A binder at this site on the UPF0225 protein PuT2_08565, from Alcaligenaceae, faced a mixed chemical problem. Aromatic and aliphatic side chains lay among charged ones, so covering the greasy surface risked burying charges without partners. All structures and outcomes here were computed, and experiments might show different effects on binding.

Target sequence: MKKKKATEGCPCGGLPTGSSYDRCCAKYIDAGHIAPSAEHLMRSRYTAYTLARADYLRASWHSDTRPTELVLDAPDAPHGTRWLGLTVHTFREIDDTHAEVSFTARYREAGRAHRLTETSRFIKENGQWLYVDGIIENAV

Starting binder, a 92-residue minibinder and the first baseline: MSERRRRILEEIREKVERMREDLEKPGPLSLEVMMQSFAQLRKAREKLEEEGIEVSDEELRRAVEEVLREELKKDPEEYERMKEILEEYFGR

Backbone model:
Amino acid sequence: MKKKKATEGCPCGGLPTGSSYDRCCAKYIDAGHIAPSAEHLMRSRYTAYTLARADYLRASWHSDTRPTELVLDAPDAPHGTRWLGLTVHTFREIDDTHAEVSFTARYREAGRAHRLTETSRFIKENGQWLYVDGIIENAV
Amino acid sequence: MSERRRRILEEIREKVERMREDLEKPGPLSLEVMMQSFAQLRKAREKLEEEGIEVSDEELRRAVEEVLREELKKDPEEYERMKEILEEYFGR
């Protein structure tokens, strides 16, 4: 099997927990299925960061908030961000087209381990959930 | 000032401008915007290294702080957001 094996646990932790990449985020990142909720989208965007899938990140990012240039390191770049894990805390459907997801991402940057908690906002346009922005929160 | 230092500051000014463009978009500072800023700082180091200029983390941090003082001294909110990015990138 390749470096990112199809039977390995999904980088996002899986939904449901422990799901393999092929049964979780690969459906959205590789197969082009539309994420059925903001949580599925948020998890798939985390996984896309771990795989350096800039195409997926741009396509799922609302144009009002998307960076002009999306710069990503290769997944095994020696100096890039190394993703260590994801914990989703809450998923809140505000209405049919607005949602929020609160999560903690763990990562290594410049040789040090960090954790950051964010509440991300998502909107649904033309049947597709899109990431808008988020608020970084202090310690829980 | 030395030619080496001038080149470092020149590259850092360019990258800070790219970071400011991302920060001017609507919305609060997010993890994803912060990661884009980290990438800009890494690109600066890579570019300087291609030119034979090795830059330590401490030297890079000092250069960014100097540029921020020069360019953001009258915008305290933007300065604080940039400081938060630096603290996450450099670990302090």
């Amino acid at each position: 099997m390749k470096k990112k094996k199809a039977t390995e646990g999904c980088p996002c932790g899986g939904l449901p927990t422990g799901s393999s990449y092929d049964r979780c985020c690969a459906k959205y990142i590789d197969a082009g299925h539309i994420a059925p909720s903001a949580e599925h989208l948020m998890r798939s965007r985390y996984t896309a960061y771990t795989l350096a899938r800039a195409d997926y990140l741009r396509a799922s990012w609302h144009s009002d908030t998307r960076p002009t240039e999306l710069v990503l390191d290769a997944p095994d770049a020696p100096h890039g961000t190394r993703w260590l894990g994801l914990t989703v805390h809450t998923f809140r459907e505000i209405d049919d087209t607005h949602a929020e997801v609160s999560f903690t991402a763990r990562y290594r940057e410049a040789g040090r381990a960090h954790r950051l908690t964010e509440t991300s906002r998502f909107i649904k346009e033309n049947g597709q959930w899109l990431y808008v922005d988020g608020i970084i929160e202090n310690a829980v | 000032m030395s030619e080496r230092r001038r080149r470092i500051l020149e590259e850092i000014r360019e990258k800070v401008e790219r970071m400011r463009e991302d920060l001017e978009k609507p919305g609060p500072l997010s993890l994803e915007v912060m990661m884009q800023s980290f990438a800009q700082l890494r690109k600066a180091r890579e570019k300087l290294e291609e030119e034979g200029i090795e830059v330590s983390d401490e030297e890079l941090r000092r250069a960014v702080e100097e540029v921020l003082r020069e360019e953001l001294k009258k915008d305290p909110e933007e300065y604080e957001r940039m400081k938060e990015i630096l603290e996450e990138y450099f670990g302090r």

## Mutant 1: Glu32 to valine

The first mutant had valine in place of Glu32, in the binder's second helix. The glutamate formed a salt bridge with target Arg45, hydrogen-bonded to Tyr49, and lay against Tyr49, Trp61 and Tyr131. Predicted affinity decreased. Valine kept the aromatic contacts but lost both polar bonds, which probably explained the cost.

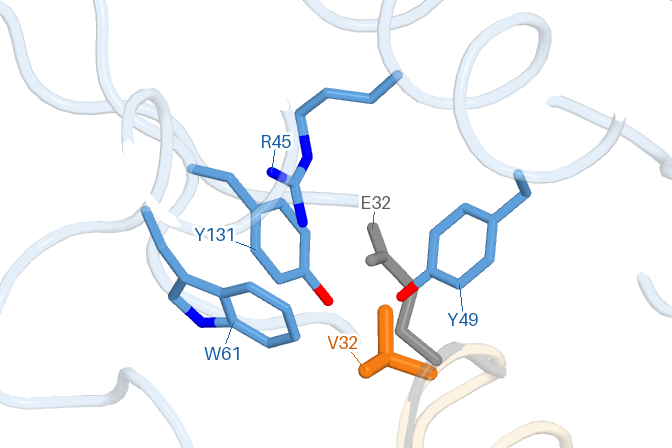
Valine (orange) in place of Glu32 (gray), with target Arg45, Tyr49, Trp61 and Tyr131 (blue). Only one of the repeated predictions is pictured each time, with dashes for its possible hydrogen bonds; the description keeps to bonds found in a majority of the models.

## Mutant 2: Leu31 to methionine

Methionine went in place of Leu31, which rested on target Trp83, Phe103 and Leu116. The change was predicted to be harmless but was not kept. Methionine preserved a backbone hydrogen bond to target Glu118 and traded Trp83 for packing against Ala105 and Glu118, apparently an even exchange.

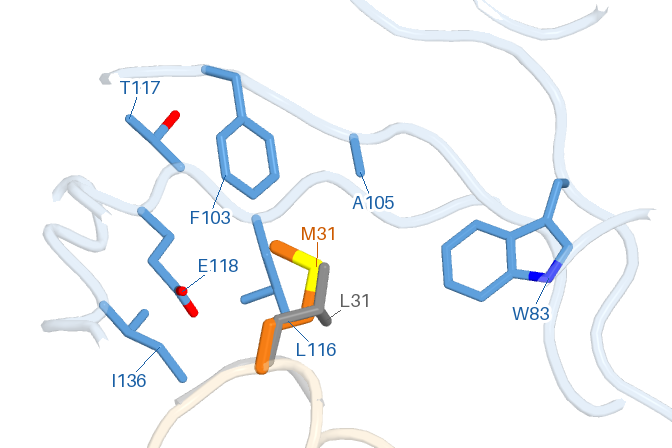
Methionine in place of Leu31, with target Trp83, Phe103, Ala105, Leu116 and Glu118.

## Mutant 3: Lys43 to methionine

Farther along helix 2, methionine stood in place of Lys43, a neighbor of target Val71. Predicted affinity hardly moved, and lysine stayed. Methionine touched the same valine, suggesting that this contact needed no charge.

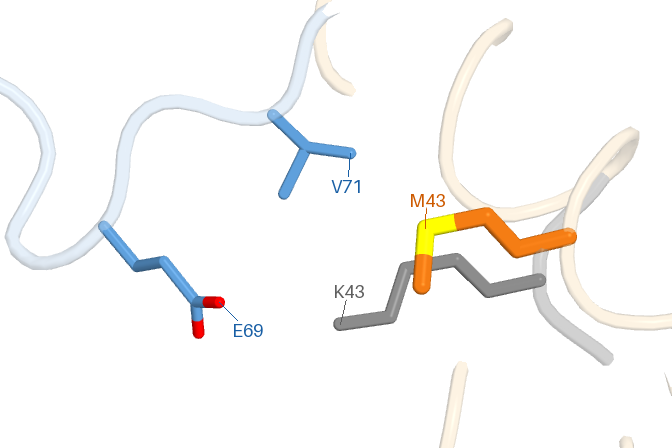
Methionine in place of Lys43, with target Glu69 and Val71.

## Mutant 4: Tyr89 to serine

In helix 4, serine went in place of Tyr89, which leaned on target Glu109. The modelled interaction got weaker. Serine only grazed Glu109 and Ala110. Losing the ring's surface probably outweighed gains elsewhere, including a hydrogen bond from binder Asp22 to the backbone of target Thr68.

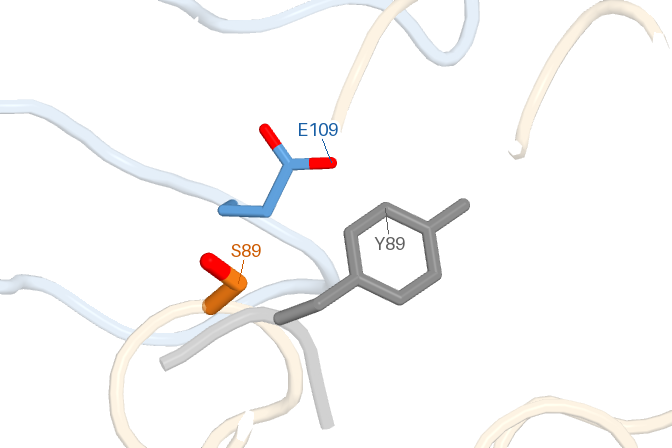
Serine in place of Tyr89, with target Glu109.

## Mutant 5: Met34 to valine

This mutant carried valine in place of Met34, a helix 2 residue touching target Leu116. It was disfavored by the calculation. Valine still reached Leu116, so the contacts did not explain the result; its lower helix propensity may have contributed.

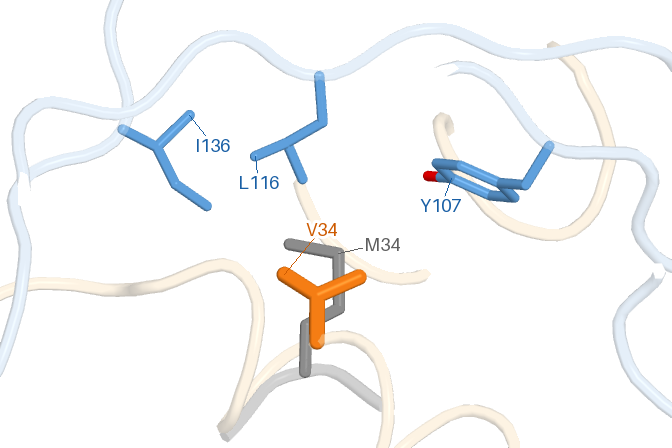
Valine in place of Met34, with target Tyr107, Leu116 and Ile136.

## Mutant 6: Val33 to isoleucine

Isoleucine was tried in place of Val33, which had no lasting target contact from its position in helix 2. Predicted affinity increased, and this mutant became the baseline. Isoleucine reached target Trp61 and Pro67, its extra carbon probably closing a small hydrophobic gap.

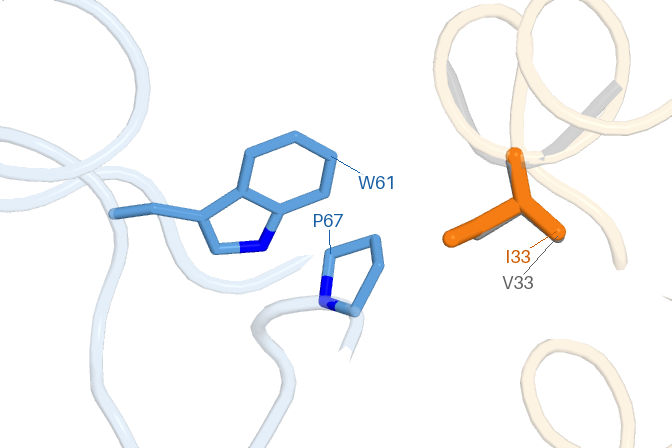
Isoleucine in place of Val33, with target Trp61 and Pro67.

## Mutant 7: Glu32 to aspartate

Aspartate in place of Glu32 shortened the acid bonded to target Arg45 and Tyr49. The change was expected to hurt and was dropped. Aspartate kept both bonds and added one to Tyr131, but sat near the negative target Glu118, while binder Ile33 lost contact with target Pro67. Either effect may have outweighed the added bond.

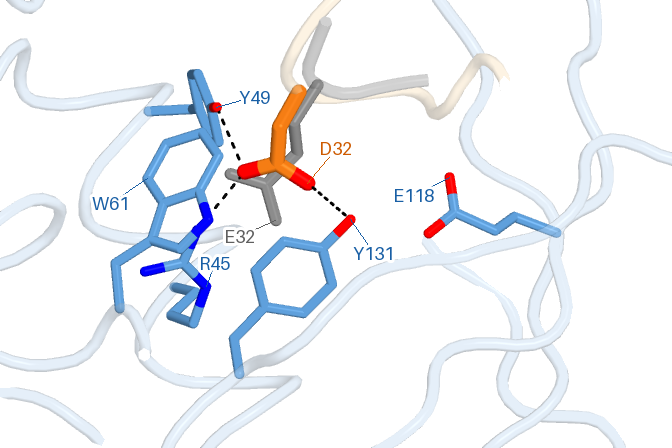
Aspartate in place of Glu32, with target Arg45, Tyr49, Glu118 and Tyr131.

## Mutant 8: Gln36 to isoleucine

Next came isoleucine in place of Gln36, in helix 2. Glutamine lay against target Leu70 and Val71 and hydrogen-bonded to the latter's backbone. The calculation disfavored this mutant. Isoleucine touched target Trp61 and Leu70 but could not make that bond, a likely cause. Binder Ile33 also lost target Pro67.

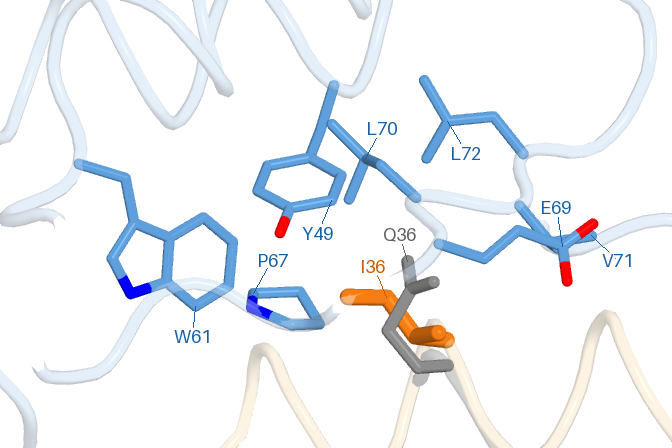
Isoleucine in place of Gln36, with target Trp61, Pro67, Leu70 and Val71.

## Mutant 9: Glu88 to arginine

Arginine in place of Glu88 reversed the charge of a helix 4 residue hydrogen-bonded to target His114. The modelled interaction was about as strong, and the baseline stood. Arginine bonded to target Asn138 instead, perhaps a fair substitute.

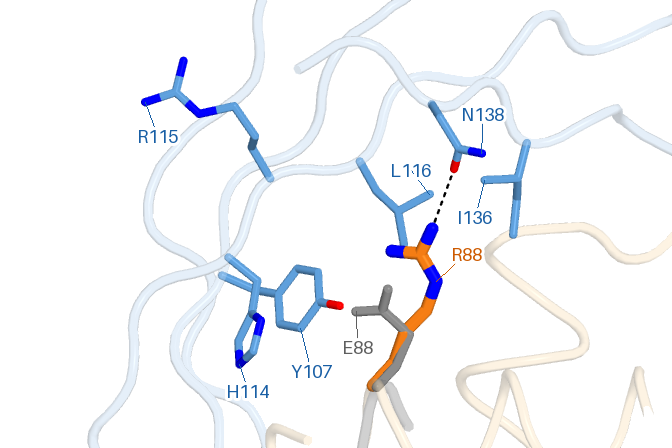
Arginine in place of Glu88, with target Tyr107, His114 and Asn138.

## Mutant 10: Arg42 to glycine

Glycine went in place of Arg42 in helix 2. The arginine formed salt bridges with target Asp73 and Glu109, hydrogen-bonded to Thr81 and touched Gly80. Predicted affinity stayed about level, and the change was not adopted. Glycine only brushed target His79, but binder Arg45 and Glu49 now engaged that histidine, and binder Arg18 paired with target Glu69. These contacts may have compensated, and exposed salt bridges often contribute little anyway.

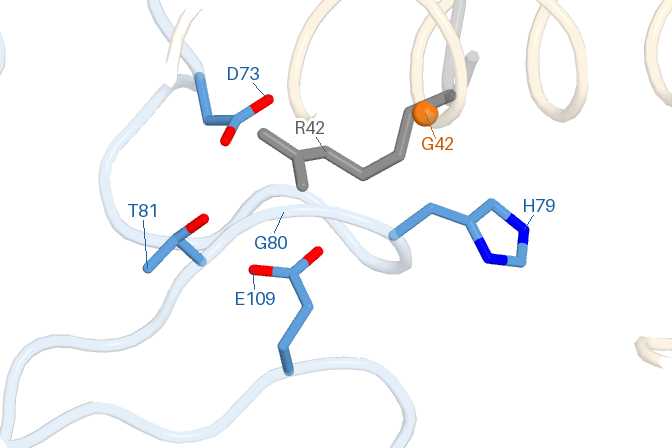
Glycine in place of Arg42, with target Asp73, His79, Gly80, Thr81 and Glu109.

## Mutant 11: Leu29 to methionine

In the loop before helix 2, methionine stood in place of Leu29, which skimmed target Gly134 and Ile136. The calculation had no clear preference, so leucine remained. Methionine made the same faint contacts, probably too slight to matter.

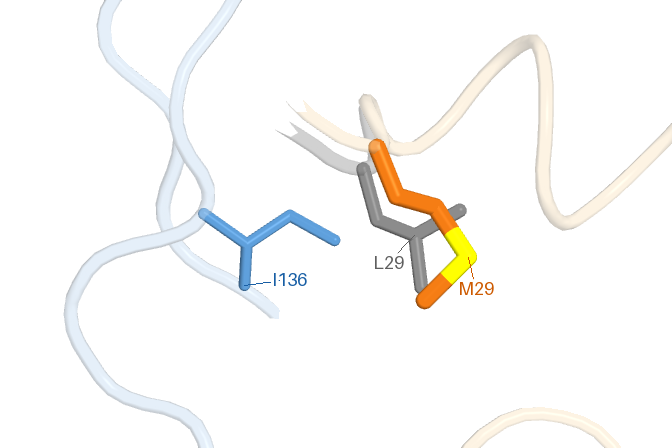
Methionine in place of Leu29, with target Ile136.

## Mutant 12: Pro26 to serine

At the end of helix 1, serine went in place of Pro26, which scarcely reached target Asp133. The modelled interaction got much stronger, and this mutant, still carrying Ile33, became the baseline. Serine itself only grazed target Thr65 and Asp133. However, binder Lys25 gained a hydrogen bond to the backbone of target Ser63 and contact with Arg66, while binder Asp22 met target Pro67. Removing the rigid proline may have let the helix settle against this target loop.

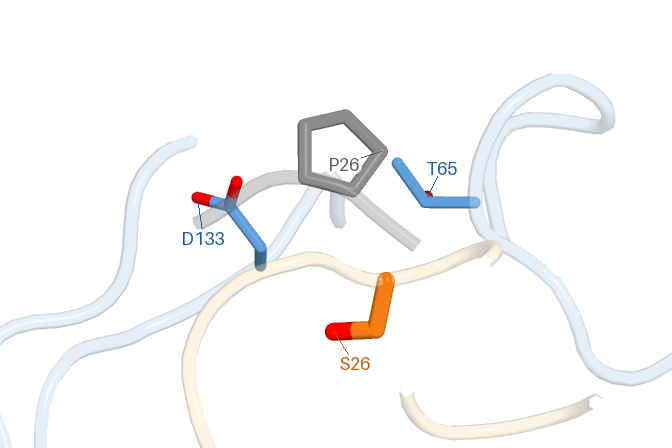
Serine in place of Pro26, with the old binder laid onto the new pose beside target Thr65 and Asp133.

## Mutant 13: Pro28 to serine

Serine was then tried in place of Pro28, a loop residue lying across target Asp133, Gly134 and Ile135. Predicted affinity was little changed, and proline stayed. Serine's new hydrogen bond to the Gly134 backbone may have offset lost packing, including that of binder Ile33 against target Pro67.

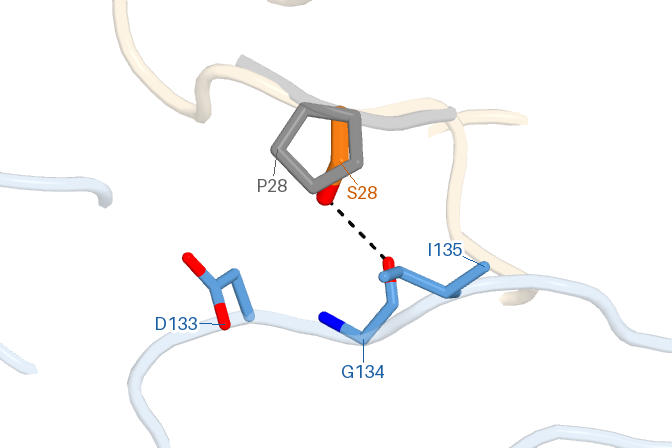
Serine in place of Pro28, with target Asp133, Gly134 and Ile135.

## Mutant 14: Leu72 to alanine

Alanine went in place of the binder's Leu72, a loop residue without persistent target contact. This was expected neither to help nor to hurt and was not carried forward. Alanine also stayed clear of the target, the probable reason.

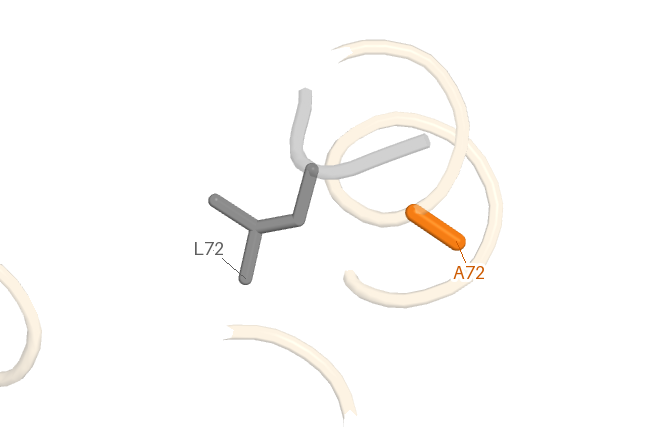
Alanine in place of binder Leu72, with no target residue near enough to draw.

## Mutant 15: Glu32 to aspartate, with Ser26

Aspartate in place of Glu32 returned on the newer baseline, where glutamate still bonded to target Arg45 and Tyr49. This time it was predicted to be harmless, though glutamate was retained. Aspartate made the same contacts as before, still close to target Glu118. Now binder Ile33 kept target Pro67, and binder Ala39 gained target Leu72, so the earlier cost may have depended on the surrounding packing.

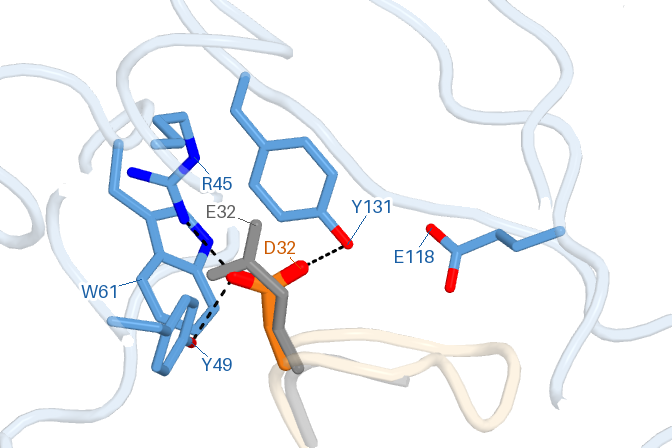
Aspartate in place of Glu32, with target Arg45, Tyr49, Trp61, Glu118 and Tyr131.

## Mutant 16: Pro28 to arginine

Arginine in place of Pro28 altered the loop contact with target Asp133, Gly134 and Ile135. Modelled binding held steady, as did the baseline. Arginine touched Ile135 and formed a salt bridge with Asp133, but approached the positive target Arg121, so attraction and repulsion may have cancelled.

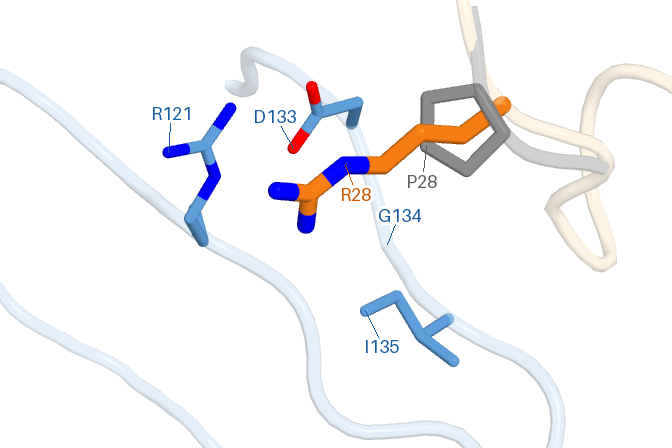
Arginine in place of Pro28, with target Arg121, Asp133, Gly134 and Ile135.

## Mutant 17: Gly91 to serine

Near the binder's C terminus, serine went in place of Gly91, which lightly touched target Arg112. The change was neither favored nor disfavored by the calculation and was left out. Serine rested on Arg112 and hydrogen-bonded to target His114 and the Glu109 backbone. Such bonds near a chain end may only have replaced bonds to water.

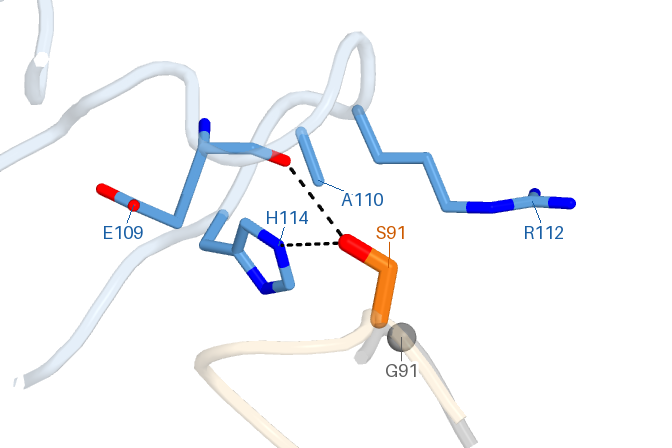
Serine in place of Gly91, with target Glu109, Ala110, Arg112 and His114.

## What the predictions favored

The best design carried isoleucine in place of Val33 and serine in place of Pro26, and its predicted binding was far better than the starting binder's.

Final sequence: MSERRRRILEEIREKVERMREDLEKSGPLSLEIMMQSFAQLRKAREKLEEEGIEVSDEELRRAVEEVLREELKKDPEEYERMKEILEEYFGR

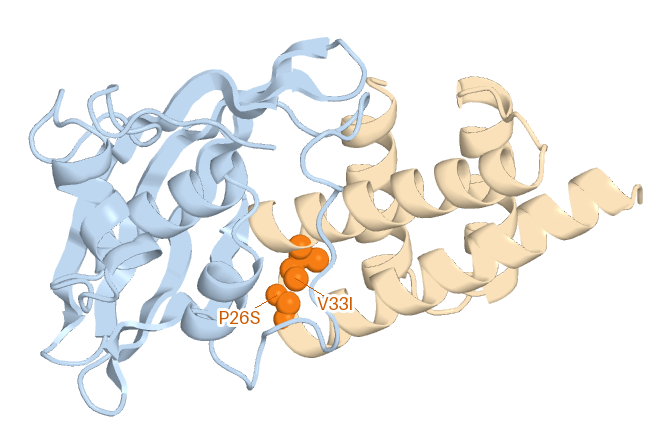
The final complex, with the target pale blue, the binder pale orange, and the changed side chains, Ser26 and Ile33, as orange spheres.

Helix 2 carried most of the confidently modelled interface, with binder Leu31 and Met35 against target Trp83 and neighboring aromatics. The predictions favored an acid at binder position 32 facing target Arg45, most dependably glutamate. They also favored isoleucine at 33 to reach target Trp61 and Pro67, methionine at 34, and glutamine at 36 to bond with the target backbone. Outside that helix, they preferred tyrosine at 89 and, strongly, serine over proline at 26.

The changes to avoid, by these calculations, were valine at 32 or 34, isoleucine at 36 and serine at 89. Binder positions 28, 29, 31, 42, 43, 72, 88 and 91 tolerated the replacements tried, but new hydrogen bonds or salt bridges there brought no clear predicted gain.